# Side-chain changes in an antibody Fv directed at mL67

The surface covered by the binder consisted of helices and adjoining loops, with charged side chains set among tyrosines. It belonged to the large ribosomal subunit protein mL67 (mhr1) of *Schizosaccharomyces pombe*. No affinity was measured, and the structures and outcomes alike were predictions.

Target sequence: MLEKNKYLYIFRHIQTNQVLLSQGNVLKKTALFQLPYPLQKPVAPNGMRPAKLRKDHWVPLLKVEFPNESMFQSVFMQLLNYRKYRSVQPLTSDLLKLPIPVRRRKIMRQEVPNTIADLADILNKEKFPENSVRLQLSDKSDSEYADWPPSVQIDSEEIKLSRGFREKTTVDEAR

Starting Fv: VH: QVTLKESGPTLVKPTQTLTLTCTFSGFSLSKYGVGVAWIRQPPGKALEWLAHIDWDDDKRYYPALKNRLTITKDTSKNQVVLTMTNMDPVDTATYYCARIRYYDSSGYFDYWGQGTLVTVSS VL: EIVLTQSPDFQSVTPKEKVTITCRASQSIGSYIHWYQQKPDQYPKLLIKYASQSFSGVPSRFSGSGSGTDFTLTINSLEAEDAATYYCQQYDSLPLTFGQGTKVEIK

In silico complex, binder last:
Amino acid sequence: MLEKNKYLYIFRHIQTNQVLLSQGNVLKKTALFQLPYPLQKPVAPNGMRPAKLRKDHWVPLLKVEFPNESMFQSVFMQLLNYRKYRSVQPLTSDLLKLPIPVRRRKIMRQEVPNTIADLADILNKEKFPENSVRLQLSDKSDSEYADWPPSVQIDSEEIKLSRGFREKTTVDEAR
Amino acid sequence: QVTLKESGPTLVKPTQTLTLTCTFSGFSLSKYGVGVAWIRQPPGKALEWLAHIDWDDDKRYYPALKNRLTITKDTSKNQVVLTMTNMDPVDTATYYCARIRYYDSSGYFDYWGQGTLVTVSS
Amino acid sequence: EIVLTQSPDFQSVTPKEKVTITCRASQSIGSYIHWYQQKPDQYPKLLIKYASQSFSGVPSRFSGSGSGTDFTLTINSLEAEDAATYYCQQYDSLPLTFGQGTKVEIK
């Protein structure tokens, strides 16, 4: 069955720099399953449910347009696999010497550059046609975390950040 | 295009202080994910890591040389400076600066300068 | 301090033949090993990161494998331009350390 989505959206947490991968420009609550460290503890056993997505805490990091849905699905699944593989890798002995709160903050601060490097590594291996993948960043200097293949065209315009609204795009309408 | 270049004296007398400057372009130390390291290689011998400084000003030194080494950065000039005190003929080596890139919490050196040979002799 | 021991120290190899270089760590370092090529009178160049991940622009004849304490760099079909000294490097723990090097020559 053909799916119409060919856009990848990546969000960054405004304080922790954790990363969420999304098929849409609006985050869904299920995206929180991607996080190795919960943002908050479960509420007391009196029936309250804590897993609420705080959409005002997540801002656009980057957006990728692929030539078609099949290529999007392949790259999206590979990115998820990179994150899962990283989550089960042993930590360096240097990190294990740190107190747990300090260690977690250092790991989370690397999620943005790690995710950008993962994306570029996947795109370098995929051999897509020249200029067939359009990349748009909220901060263009973030492109320096990776070497991009000829298939990637980096958009000259940055994503406009808004804490109040997320852009309602034609991607949402095409879903 | 990432480039790094070492500069400083090529001849130093024993007991003197060596000051080396790494000037780089194509990246910044004001963002996360990178640092600049100094690595030396005595003639015909293996590579030795000396020190590195990260974007967040975290500084790390080879323990046996820690009391002789100081690493600093000037992010506005894209420079990193290594100072090594009390030079000895055994410190004769080619000195490289290199970008340290962190991925998955481990660091590797993806871009290197051409190196500068420093000879310590009277 | 983690000691990296490479084997062999040097080898002379006929063109087109397979080259295997090993690196053994004195304690487990996961996959936190990286490989460099240093041609005569040149600065080192990164080949393989994280035991098995090729760096951008590295020919496909170079590959890496291993985890824990035993790691291997392989050149499947040696070319003349591959004559160099090869180093492994770890960053599981400080101090950062390199292996002693393996020199590869064309026979």

Binder residues are marked HC (heavy chain) or LC (light chain) and numbered sequentially along each chain. Each trial was made from, and compared with, the best design so far, termed the reference. At the start, HC Y103 lay against target N114, A117 and D118, while LC D92 bonded to the backbone of target S93 and D94.

## Trial 1: LC L96Y

LC L96Y, in CDR-L3, greatly improved predicted binding. Leucine had made no steady contact, whereas the longer, polar tyrosine hydrogen-bonded to target D94, which probably contributed to the gain. Elsewhere, HC D56 gained a salt bridge to target R109 and HC D104 lost one to target R86. This variant became the reference.

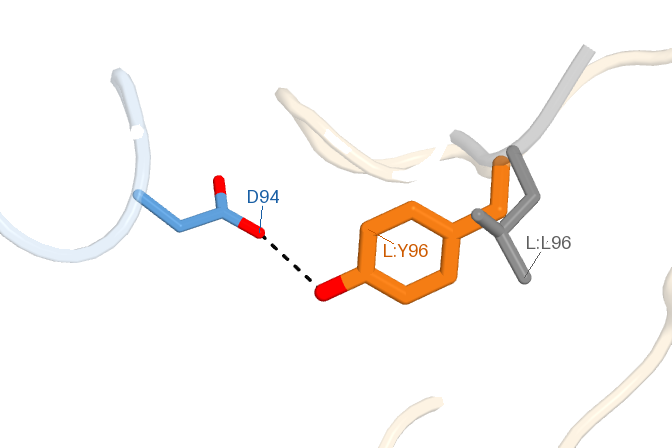
LC L96Y beside target D94, with the old side chain in gray, the new one in orange and the target in blue. Throughout, dashed lines are the polar contacts of just the one model drawn; the text goes by what most predictions agree on, which may be fewer bonds.

## Trial 2: HC K31T, HC D54Y and LC Y96L

HC K31T, HC D54Y and LC Y96L together scored slightly above the reference and were carried forward. In CDR-H1, threonine exchanged the lysine's salt bridges to target D139 and D142 for contact with target E144. Neither residue at HC 54, in CDR-H2, made steady contact, and the LC Y96 bond disappeared. The pose shifted, and new salt bridges from HC R99 and HC R101 to target D147 may have offset the losses.

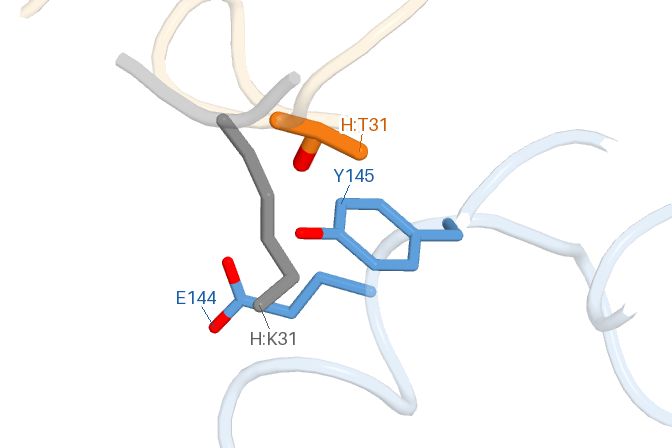
HC K31T near target E144 and Y145, with the earlier binder superimposed on the new pose.

## Trial 3: HC T31Y and HC Y102Q

With HC T31Y and HC Y102Q, predicted binding was essentially unchanged, and the reference stood. The new tyrosine rested against target E144 just as threonine had. In CDR-H3, glutamine lost the hydrogen bond from HC Y102 to target Q110, suggesting that this contact was dispensable.

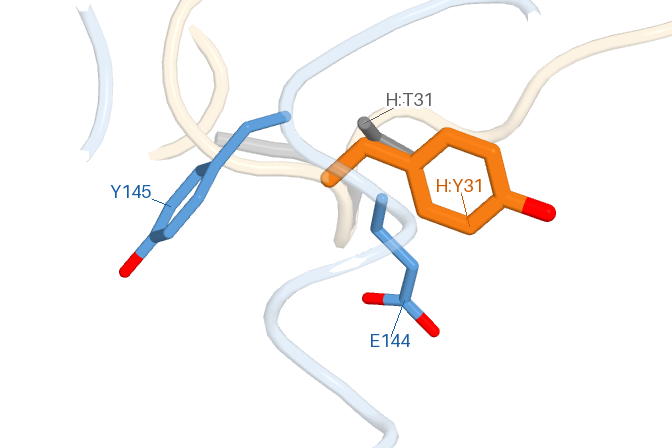
HC T31Y with target E144 and Y145.

## Trial 4: HC Y54D and LC L96Y

HC Y54D and LC L96Y were predicted to be tolerated, without benefit, and were not adopted. HC 54 still had no steady partner. LC Y96 again bonded to target D94, but HC Y102 and HC D104 lost their bonds to target Q110. The value of this tyrosine apparently depended on the surrounding design.

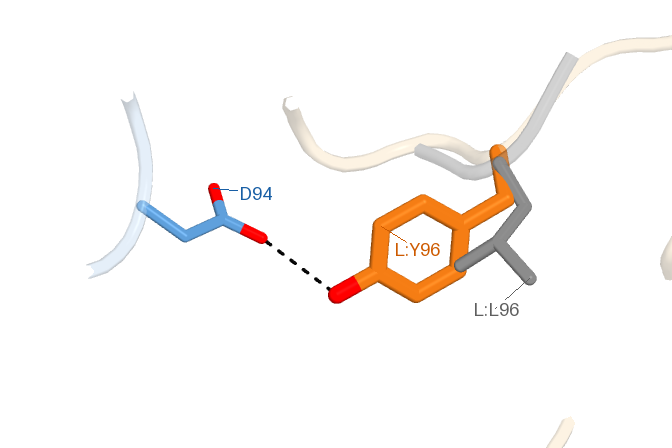
LC L96Y with target D94.

## Trial 5: HC Y54D and HC Y103W

The predicted effect of HC Y54D with HC Y103W was strongly negative, and the pair was discarded. In CDR-H3, HC Y103 had hydrogen-bonded to both target R86 and D118. Tryptophan kept only the latter bond and lay against target Y85 and R86, losing contact with target N114 and A117. Since HC Y54D had been tolerated in trial 4, the bulkier ring was the likelier cause.

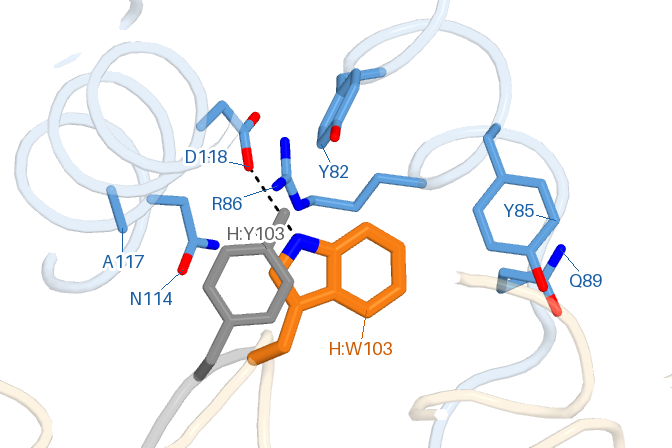
HC Y103W among target Y85, R86, N114, A117 and D118.

## Trial 6: HC R99K and LC S93D

HC R99K with LC S93D scored far below the reference, which was retained. The CDR-H3 arginine had paired with target D147, while the CDR-L3 serine had only grazed target S93 and D94. Lysine may have bridged less well, or aspartate may have been repelled by target D94. The variant could not be placed reliably, so both explanations remained conjecture.

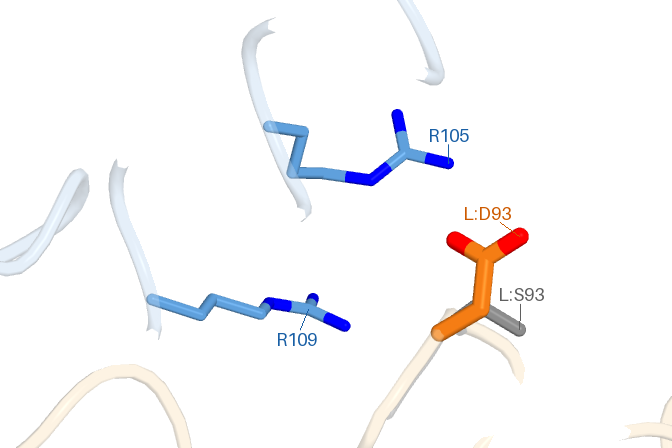
LC S93D with target R105 and R109, the earlier binder being overlaid on the new pose.

## Trial 7: HC Y54D and LC F55Y

Predicted binding was slightly stronger with HC Y54D and LC F55Y, and both entered the reference. Neither HC 54 nor LC 55, in CDR-L2, contacted the target steadily before or after, and bonds to target Q110 were lost. The contacts did not explain the gain.

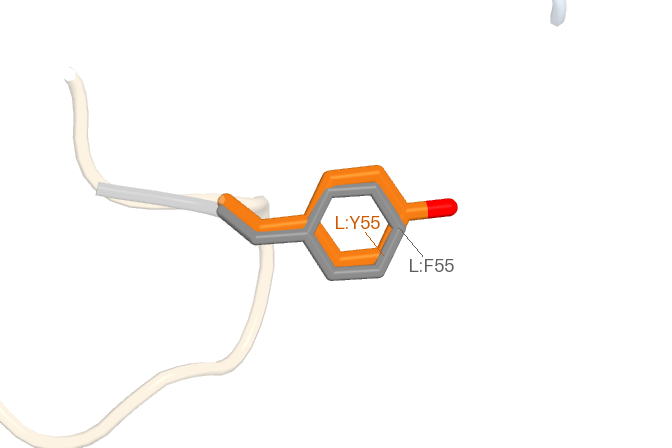
LC F55Y, with no target residue near enough to be drawn.

## Trial 8: HC Y103F and LC Y55F

HC Y103F and LC Y55F were together predicted to be highly damaging and were not kept. No dependable pose emerged, but phenylalanine lacks the hydroxyl with which HC Y103 could bond to target R86 and D118. Taken with trial 5, this suggested that the site required both the size and the polar tip of tyrosine, although neither substitution was tested alone.

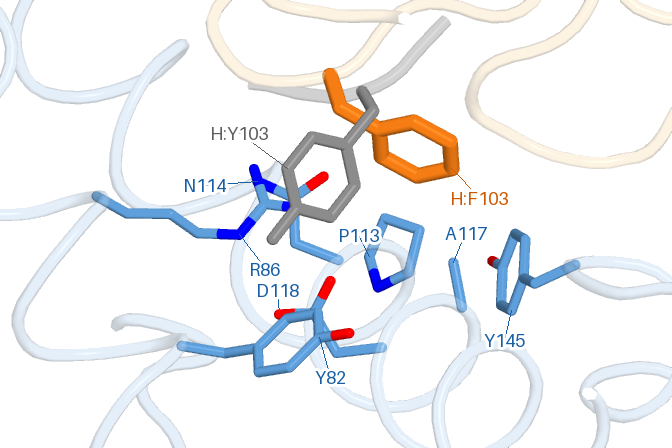
HC Y103F among target R86, N114, A117 and D118.

## Trial 9: HC Y102F and LC Y55F

HC Y102F with LC Y55F reduced predicted binding, leaving the reference in place. Both changes removed a hydroxyl at a position that had no steady target contact in either design. A bond from LC S56 to the backbone of target N124 disappeared, so the effect may have been indirect.

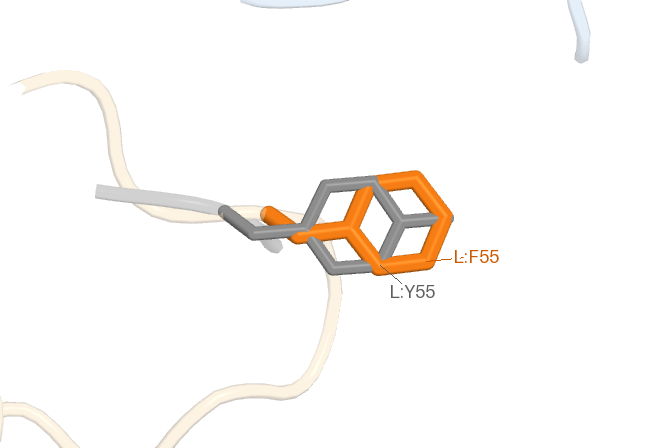
LC Y55F, with no target residue within drawing range.

## Trial 10: LC S31Y and LC Q53R

The predicted effect of LC S31Y with LC Q53R was positive, and this variant became the reference. In CDR-L1, tyrosine replaced the serine's hydrogen bonds to target Y85 and Q89 with packing against the same residues. In CDR-L2, glutamine had only brushed the surface, whereas arginine lay against target Y82 and formed a salt bridge with target D118. Broader packing and complementary charge were both plausible contributors, but could not be separated.

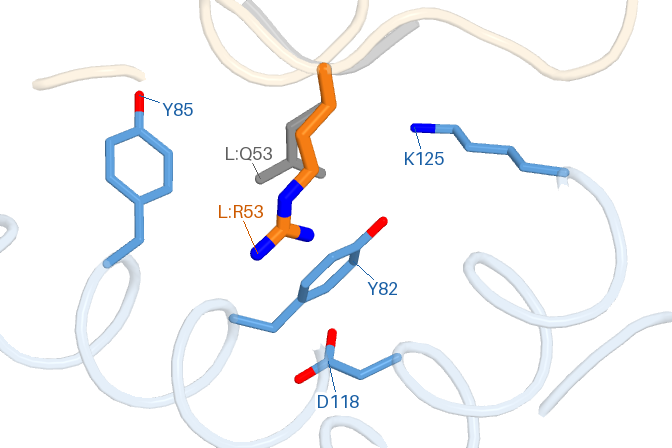
LC Q53R among target Y82, Y85, D118 and K125.

## Trial 11: HC T31R, HC D54Y and LC Y55F

HC T31R, HC D54Y and LC Y55F scored about level with the reference and were set aside. Arginine added a salt bridge to target E144, while the other two positions had no steady partners. HC Y102 regained target Q110, but HC R101 lost its bridge to target D147, so gains and losses may have cancelled.

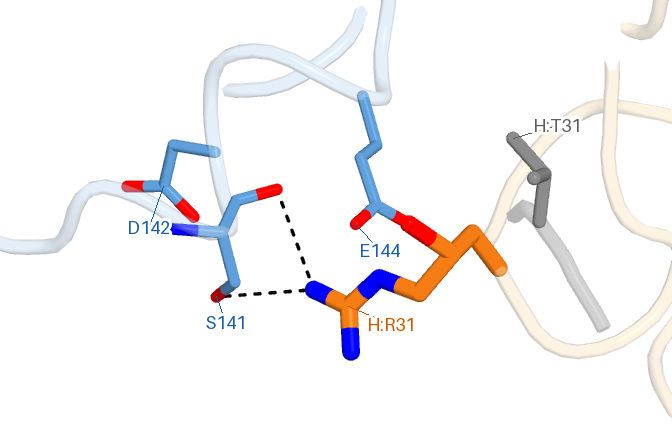
HC T31R near target S141, D142 and E144.

## Trial 12: LC D92L

LC D92L, in CDR-L3, left predicted binding about the same and was not adopted. Leucine gave up much of the aspartate's hydrogen bonding, but kept a backbone bond to target S93 and lay against target P90 and T92. This packing, with new salt bridges from HC D58 and HC R60, may have compensated.

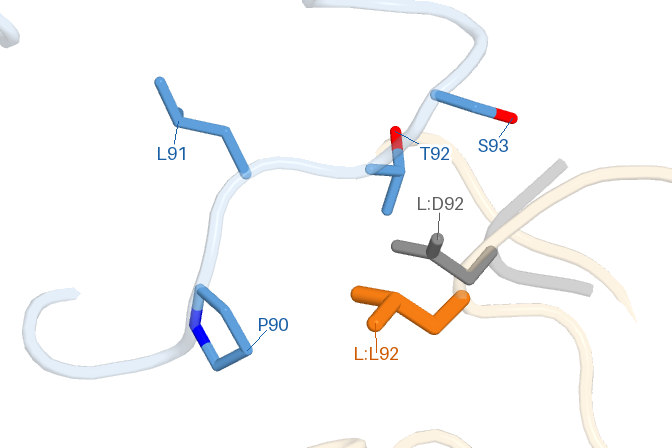
LC D92L alongside target P90, L91, T92 and S93.

## Trial 13: LC K49N

The framework change LC K49N was predicted to be tolerated, and the reference stood. The shorter, neutral asparagine lost the lysine's salt bridge to target D121 and formed nothing steady in its place. That bridge apparently contributed little, as is common when water competes for charged groups.

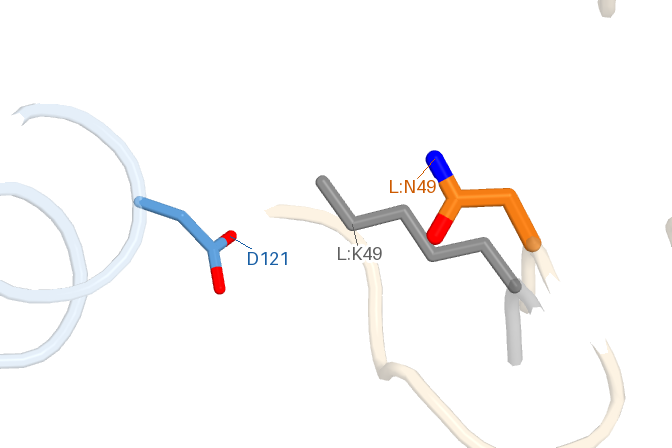
LC K49N with target D121.

## Trial 14: HC T31K, HC Y32W and LC Y55F

Predicted binding was slightly weaker with HC T31K, HC Y32W and LC Y55F, and none was kept. In CDR-H1, lysine reached beyond target E144 to target S141 and Y145, and tryptophan added target Q110 to the tyrosine's contacts with target P113 and Y145. LC 55 still made no steady contact. These wider contacts did not account for the decline.

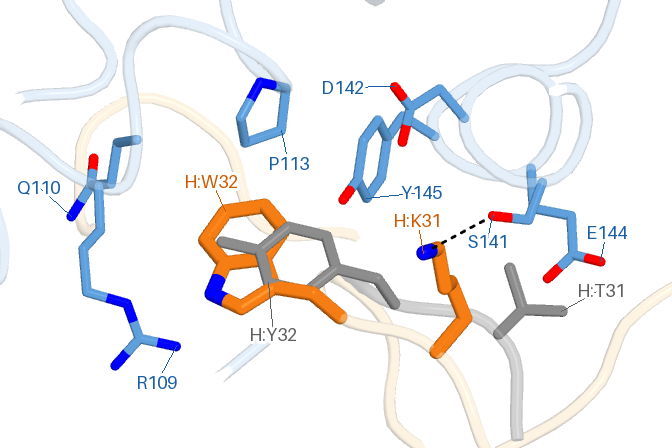
HC Y32W and HC T31K near target Q110, P113, S141, E144 and Y145.

## Trial 15: HC T31K and LC Y55F

HC T31K with LC Y55F left predicted binding essentially unchanged, and the reference was retained. Lysine added a salt bridge to target E144 without evident benefit, and LC 55 again had no steady partner. Because this variant differed from that of trial 14 only at HC 32, the small decline there was probably due to tryptophan.

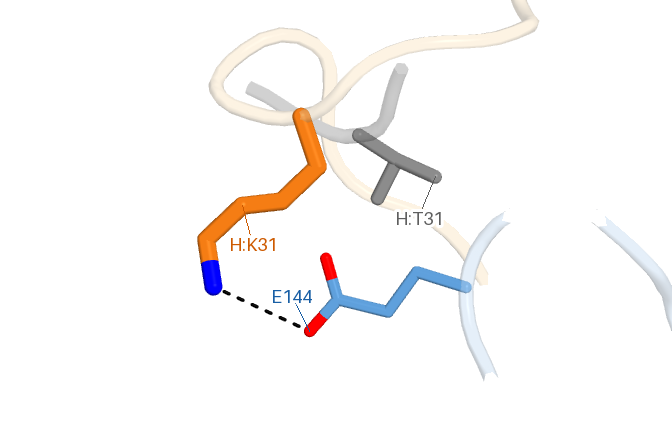
HC T31K with target E144.

## The resulting design: HC K31T, LC S31Y, LC Q53R and LC F55Y

The best design was that of trial 10, which scored far above the starting Fv and had a confidently predicted interface. Reverting HC K31T and LC F55Y together had made little difference in trial 15, suggesting that the LC S31Y and LC Q53R pair could sustain most of the predicted gain.

Final sequence: VH: QVTLKESGPTLVKPTQTLTLTCTFSGFSLSTYGVGVAWIRQPPGKALEWLAHIDWDDDKRYYPALKNRLTITKDTSKNQVVLTMTNMDPVDTATYYCARIRYYDSSGYFDYWGQGTLVTVSS VL: EIVLTQSPDFQSVTPKEKVTITCRASQSIGYYIHWYQQKPDQYPKLLIKYASRSYSGVPSRFSGSGSGTDFTLTINSLEAEDAATYYCQQYDSLPLTFGQGTKVEIK

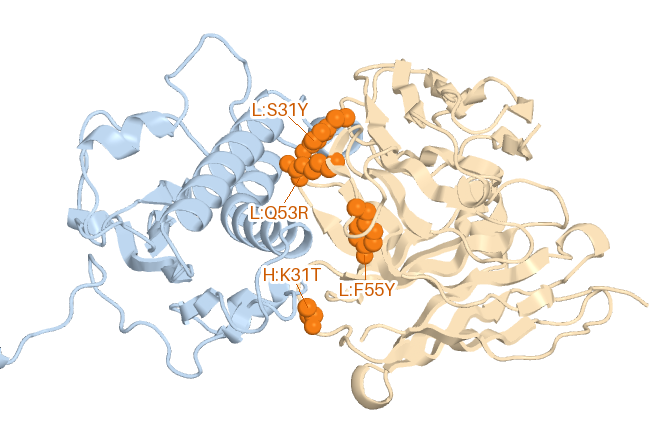
The whole final complex, with the target in pale blue, the binder in pale orange and side chains that differ from the start as orange spheres.

Overall, the predictions favored tyrosine at HC 103, bonded to target R86 and D118, with arginines at HC 99 and HC 101 facing target D147. They also favored tyrosine at LC 31, against target Y85 and Q89, together with arginine at LC 53, reaching target Y82 and D118. Tyrosine was slightly preferred to tryptophan at HC 32, and helped at LC 96 only in the starting background. HC 31 accepted small, aromatic or basic side chains, LC 92 accepted leucine with a backbone bond preserved, and LC 49 needed no charge. The changes to avoid, although each was tested only in combination, were tryptophan or phenylalanine at HC 103, HC R99K with LC S93D and, less severely, HC Y102F with LC Y55F.